# A nanobody against a Cytobacillus GNAT acetyltransferase

Target, a GNAT family acetyltransferase from Cytobacillus: MEEIGQAIIYQETYIVIKDKVTVAAFTLLSKQSEWDKHIWGSDISSRSLYIHRLAIIPTYMKKGIGRSILTWIQDNEIDKEYLKLDCVSDNIKLNNFYKYNDFELVGVTDGHSKYQKSIKKN

Starting nanobody: QVQLVESGGGLVQAGGSLRLSCAASGRTFSNDLMGWFRQAPGKERDIVAAISWSSTSTYYADSVKGRFTISRDNAKNTVYLQMNSLKPEDTAVYYCNAIATFNQIYIVRGSWGQGTQVTVSS

The site is a target strand running from Glu12 to Lys18, together with nearby Phe26 and a helix carrying Ser68, Thr71 and Trp72. The binder's CDR3 pairs with the strand through backbone hydrogen bonds and lays side chains across strand and helix. Numbering is sequential along each chain, with no antibody scheme, and every replacement is in the binder. All structures and binding effects here are computed predictions, not experimental findings.

## CDR3 along the target strand

Step 1 is p.Tyr106His + p.Ile107Thr + p.Ser111Gln. Tyr106 pairs its backbone with target Ile17, Ile107 rests against target Tyr14, Phe26 and Trp72, and Ser111 hydrogen-bonds to target Glu12. The predicted binding outlook is strongly negative. No reliable bound arrangement emerges. A small, polar threonine may suit the aromatic patch poorly, but the replacements cannot be separated. The starting design stays.

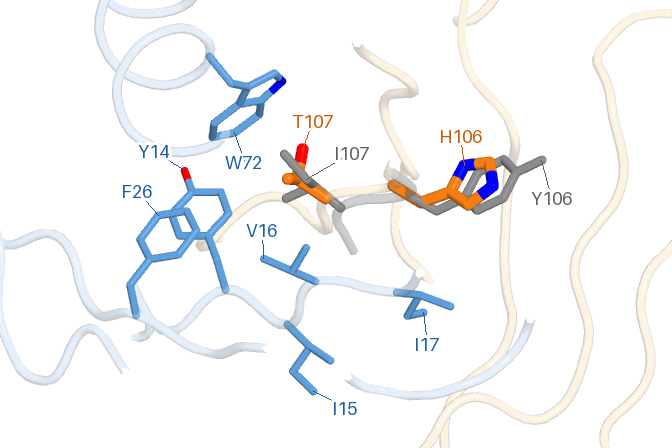
Close-up of p.Ile107Thr + p.Tyr106His near target Tyr14, Ile17, Phe26 and Trp72, with old side chains gray, new ones orange and target residues blue. Throughout, dashed lines are the polar contacts of just the one model drawn; the discussion ignores those that don't recur across predictions.

Step 2 is p.Thr101Met + p.Arg109Leu. Thr101 has no lasting contact, while Arg109 lies against target Glu12 and Tyr14 and forms a salt bridge with the glutamate. Predicted affinity turns out higher. The binder shifts, Leu109 meets target Tyr14 and Trp72, and Met101 finds no steady partner. Burying leucine against aromatic rings may outweigh losing the salt bridge and Gly110's backbone bond to target Thr13, though neither replacement is tested alone. Both are carried forward.

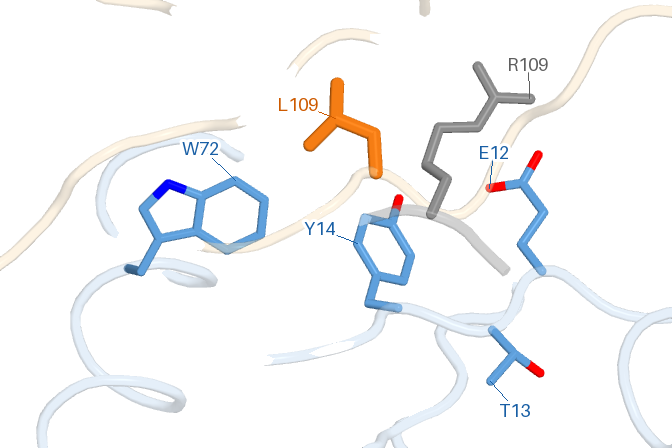
Close-up of p.Arg109Leu near target Glu12, Tyr14 and Trp72.

Step 3 is p.Asp32Tyr + p.Leu33Gly + p.Gly110Glu. Asp32 and Leu33, in CDR1, have no steady partners, and Gly110 only grazes target residues 12 to 14. The predicted outcome is a gain of affinity. The binder moves again. Tyr32 covers target Ala7 and Ile9, Gly33 skims the same N-terminal loop, and Glu110 pairs its backbone with target Thr13 while touching Thr13 and Ile15. Met101 now forms a backbone bond with target Ile4. The wider footprint probably helps, and all three replacements are kept.

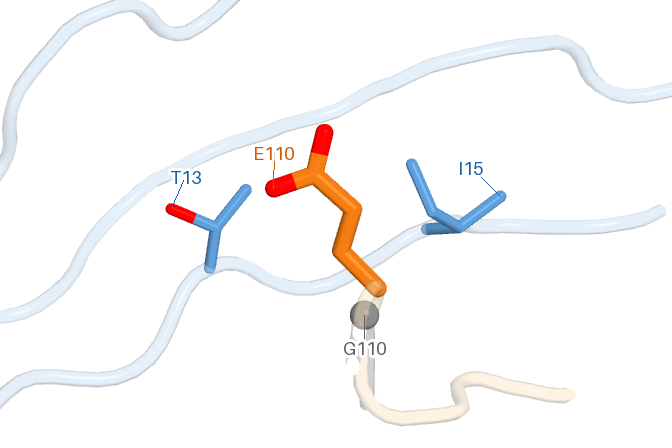
Close-up of p.Gly110Glu near target Thr13 and Ile15, with the old binder laid onto the new pose.

Step 4 is p.Tyr106Leu + p.Leu109Arg + p.Glu110Ile. Tyr106 holds target Ile17, Leu109 now touches target Ile9, Glu12 and Tyr14, and Glu110 holds target Thr13 and Ile15. Basically, this set pushes predicted binding downward. Leu106 and Ile110 keep their predecessors' contacts, but Arg109 touches only target Glu12, without a salt bridge. Lost nonpolar contact at 109 is a plausible cause, and the set is dropped.

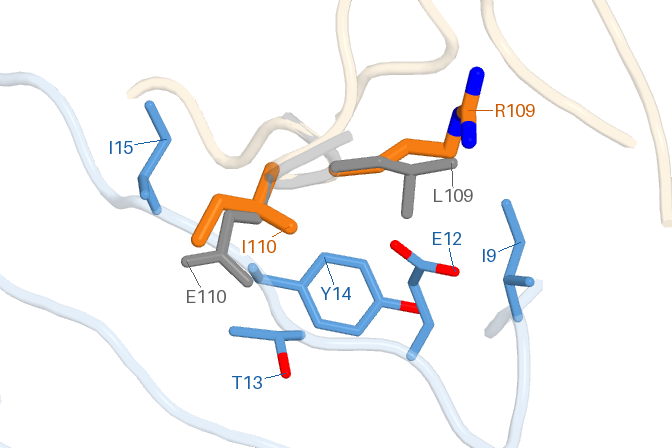
Close-up of p.Glu110Ile + p.Leu109Arg near target Ile9, Glu12, Thr13, Tyr14 and Ile15.

Step 5 is p.Ile107Leu + p.Leu109Gln. Ile107 sits among target Tyr14, Val16, Phe26 and Trp72, and Leu109 spans target Ile9, Glu12 and Tyr14. Where these are made, modelled affinity is roughly preserved. Leu107 reaches the same partners. Gln109 loses Tyr14 but retains Ile9, and hydrogen bonds appear from binder Asn103 and Glu110 to target Ser68 and Glu12, respectively, perhaps compensating. The best design so far is unchanged.

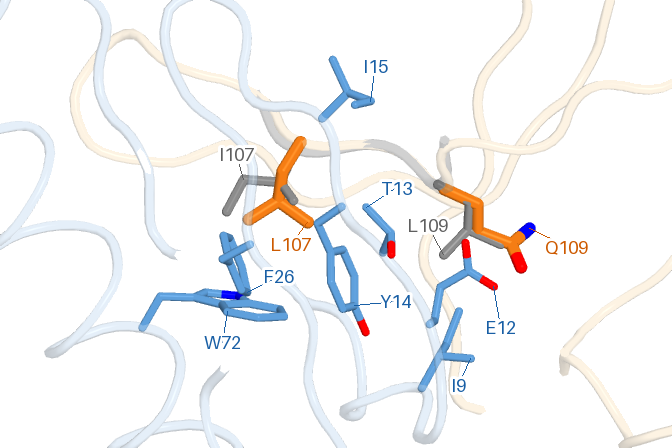
Close-up of p.Ile107Leu + p.Leu109Gln near target Ile9, Glu12, Tyr14, Phe26 and Trp72.

## Between the helix, the strand and the N-terminal loop

Step 6 is p.Ala100Asn + p.Ile105Leu. Ala100 nestles against target Gln6 and Trp72, and Ile105 against target Val16 and Lys18. In the model, the pair renders the binder less sticky. Leu105 adds target Ile65, but Asn100 loses Gln6 and the binder shifts. Tyr32 leaves target Ala7 and Ile9, and Met101 loses its backbone bond to target Ile4. Asparagine may be too bulky here, and new contacts elsewhere apparently cannot compensate. Neither replacement is kept.

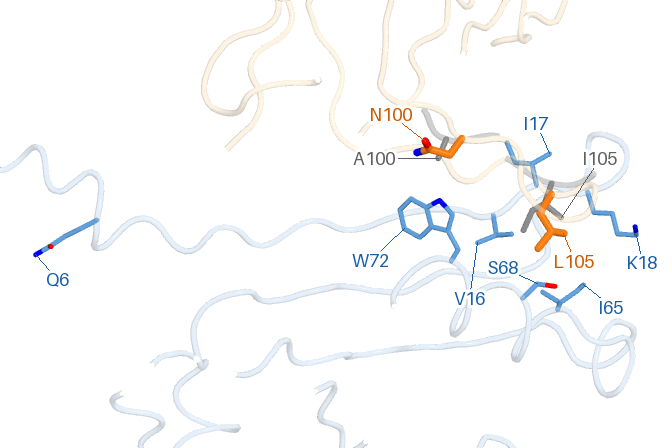
Close-up of p.Ile105Leu + p.Ala100Asn near target Gln6, Val16, Lys18, Ile65 and Trp72.

Step 7 is p.Tyr106Leu alone. Tyr106 touches target Ile17 and pairs with its backbone. The computed binding outlook is positive. Leu106 preserves this and adds target Met1, while binder Met101, Phe102 and Val108 pick up target Glu3, Thr71 and Ile15, respectively. A compact aliphatic side chain seems to fit here better than a phenol ring, which suggests that step 4's loss came from position 109 or 110. Leu106 is carried forward.

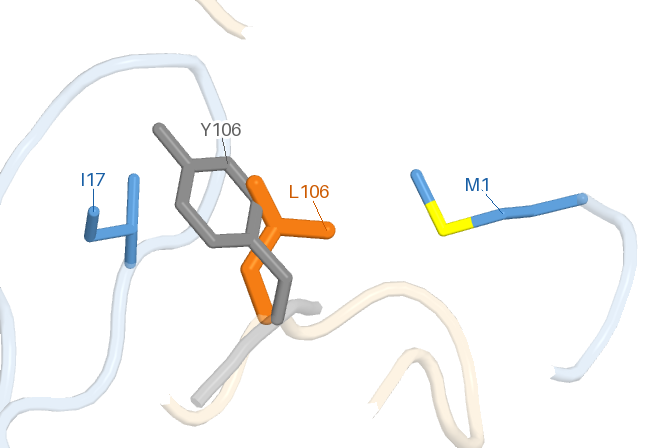
Close-up of p.Tyr106Leu near target Met1 and Ile17.

Step 8 is p.Gly33Asn + p.Ile107Tyr. Gly33 skims target residues 4 to 6, and Ile107 contacts target Tyr14, Phe26 and Trp72. Predicted affinity comes out lower. Asn33 hydrogen-bonds to target Gln6, and Tyr107 adds target Val16 and Ile69. However, binder Arg27, Tyr32 and Asp46 lose their packing against target Ile9, Gln6 and Lys20, respectively. Extra bulk at either position may disturb the surrounding fit. The pair is discarded.

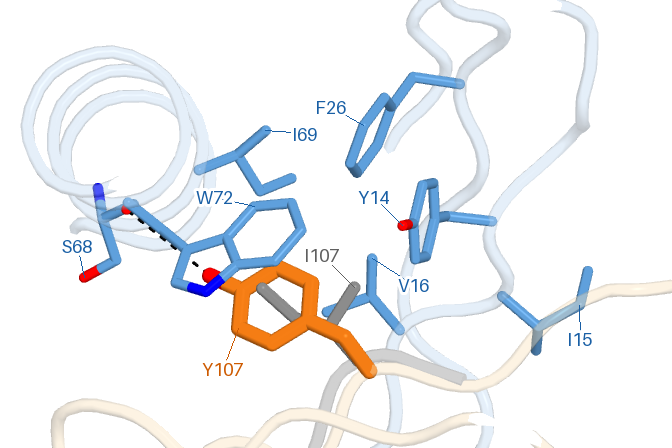
Close-up of p.Ile107Tyr near target Tyr14, Val16, Phe26, Ile69 and Trp72.

Step 9 is p.Asn31Asp + p.Ile99Leu + p.Ile105Leu. Asn31 pairs its backbone with target Ala7, Ile99 brushes target Ile4 and Gln6, and Ile105 touches target Val16 and Lys18. The prediction is essentially no change in affinity. Asp31 keeps the backbone bond, Leu99 stays peripheral, and Leu105 again reaches target Ile65. This apparent tolerance of Leu105 points toward Asn100 as the liability in step 6. None is adopted.

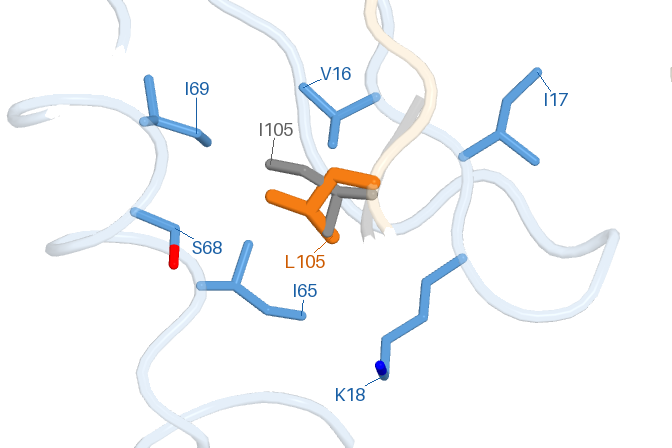
Close-up of p.Ile105Leu near target Val16, Lys18 and Ile65.

Step 10 is p.Ile99Leu + p.Leu106Tyr. Ile99 lightly touches target Ile4 and Gln6, and Leu106 contacts target Met1 and Ile17. Together they push expected binding downward. Leu99 has no steady partner, and Tyr106 keeps Ile17 but loses Met1. Given steps 7 and 9, the return of tyrosine is the likelier cause. The best design so far stands.

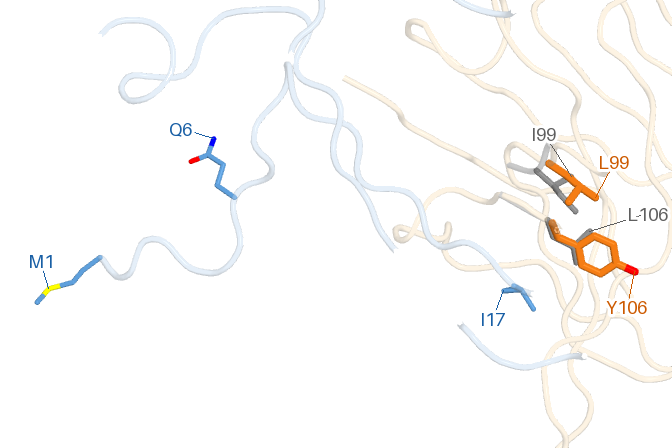
Close-up of p.Leu106Tyr + p.Ile99Leu near target Met1, Gln6 and Ile17.

## The rim and the surroundings of target Trp72

Step 11 is p.Gln104Gly. Gln104 only brushes target Met1, Ile17 and Lys18. With this replacement, predicted affinity holds about level. Gly104 still skims Met1 and Lys18, so the glutamine side chain probably contributes little. The replacement is not retained.

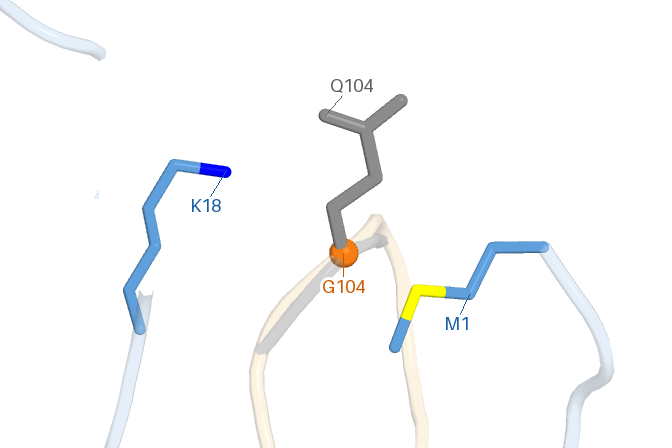
Close-up of p.Gln104Gly near target Met1 and Lys18.

Step 12 is p.Ser57Thr, in CDR2. Ser57 grazes target Glu3 and Ile4. The modelled binder ends up no more or less sticky. Thr57 leans on target Glu2, a rim contact that seems to be worth little. Ser57 stays.

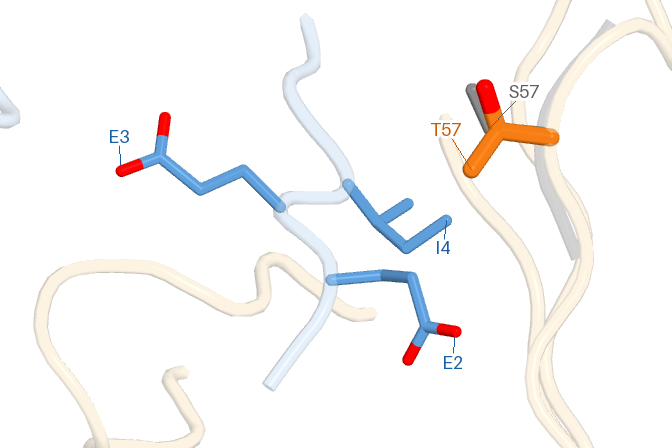
Close-up of p.Ser57Thr near target Glu2, Glu3 and Ile4.

Step 13 is p.Ser55Gly + p.Ala100Ser + p.Gln104Gly. Ser55, in CDR2, has no steady partner, Ala100 touches target Gln6 and Trp72, and Gln104 is peripheral. The predicted outlook is neutral. The glycines engage little or nothing. Ser100 hydrogen-bonds to target Gln6 and Trp72, while binder Tyr32 loses Gln6. The new bonds may only repay the cost of taking a hydroxyl out of water. The set is not kept.

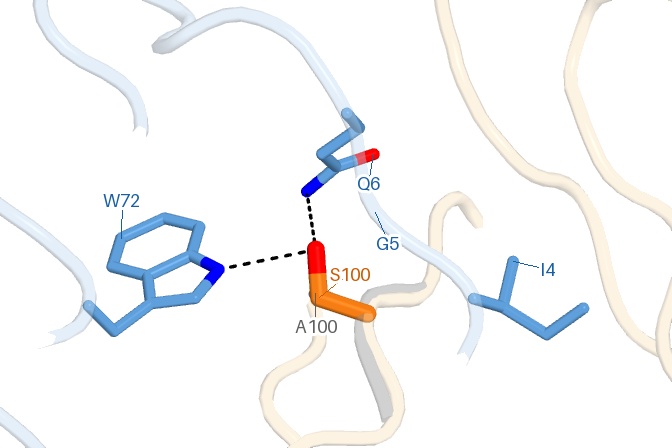
Close-up of p.Ala100Ser near target Ile4, Gly5, Gln6 and Trp72.

Step 14 is p.Ser57Thr + p.Ala100Ser. Ser57 skims target Glu3 and Ile4, and Ala100 sits against target Gln6 and Trp72. Computed affinity turns out about unchanged. Thr57 remains marginal, Ser100 makes the same hydrogen bonds as before, and binder Met101 loses target Glu3. Serine appears small enough to fit but offers no advantage, and neither replacement is adopted.

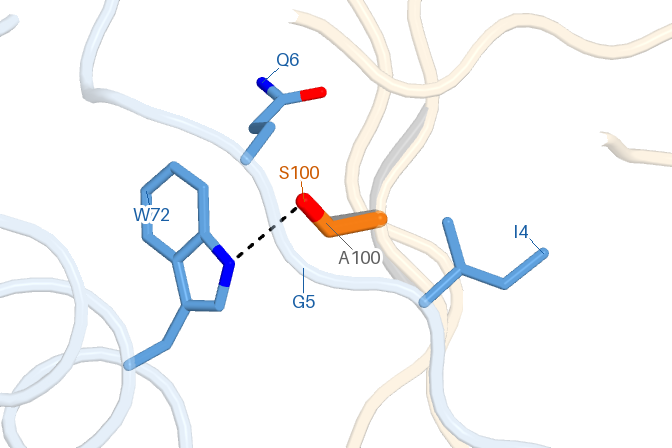
Close-up of p.Ala100Ser beside target Gln6 and Trp72, with Ile4 and Gly5 nearby.

## CDR1 at the edge of the site

Step 15 is p.Phe29Arg + p.Asn31Gly + p.Asn103Gln. Phe29 grazes target Ile9, Asn31 pairs with the backbone of target Ala7, and Asn103, in CDR3, brushes target Glu3 and Ser68. The predicted outcome is a loss of affinity. Arg29 forms salt bridges with target Glu12 and Glu77, and Gln103 hydrogen-bonds to target Ser68. But the binder shifts, Gly31 lacks the Ala7 bond, and binder Arg27 and Tyr32 lose packing against the N-terminal loop. The new polar contacts probably cannot replace that grip, and the set is dropped.

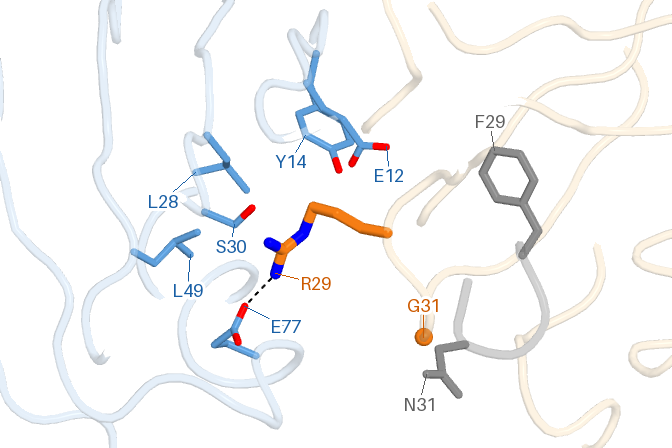
Close-up of p.Phe29Arg + p.Asn31Gly near target Glu12, Tyr14 and Glu77, with the old binder laid onto the new pose.

## What this target wants

The overall best design comes from step 7 and carries p.Asp32Tyr + p.Leu33Gly + p.Thr101Met + p.Tyr106Leu + p.Arg109Leu + p.Gly110Glu. It is predicted to bind far better than the start, with a confidently modelled interface.

Final nanobody: QVQLVESGGGLVQAGGSLRLSCAASGRTFSNYGMGWFRQAPGKERDIVAAISWSSTSTYYADSVKGRFTISRDNAKNTVYLQMNSLKPEDTAVYYCNAIAMFNQILIVLESWGQGTQVTVSS

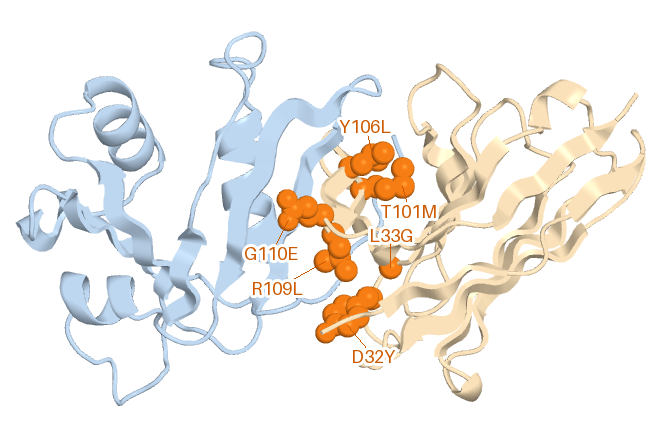
The whole final complex, with the target pale blue, the binder pale orange and side chains that differ from the start as orange spheres.

The predictions favor a CDR3 whose backbone at 106, 108 and 110 pairs with target Ile17, Ile15 and Thr13, with mostly nonpolar side chains alongside. Leucine over tyrosine at 106 is the best-isolated preference. Isoleucine or leucine suits 105, over target Val16, and 107, among target Tyr14, Phe26 and Trp72. Leucine, or apparently glutamine, serves at 109 beside target Ile9. Against the helix, the models favor a small alanine or serine at 100, next to Phe102, which is never varied.

They also favor holding the target's N-terminal loop through binder Tyr32 and the backbones of residues 31 and 101, with Gly33 leaving room. Binder positions 55, 57 and 104 seem to matter little.

Asn100, Arg109, Asn33 and threonine or tyrosine at 107 are best treated with caution, although each is tested only in combination. Above all, the predictions argue against adding salt bridges or hydrogen bonds at the cost of the grip on the N-terminal loop.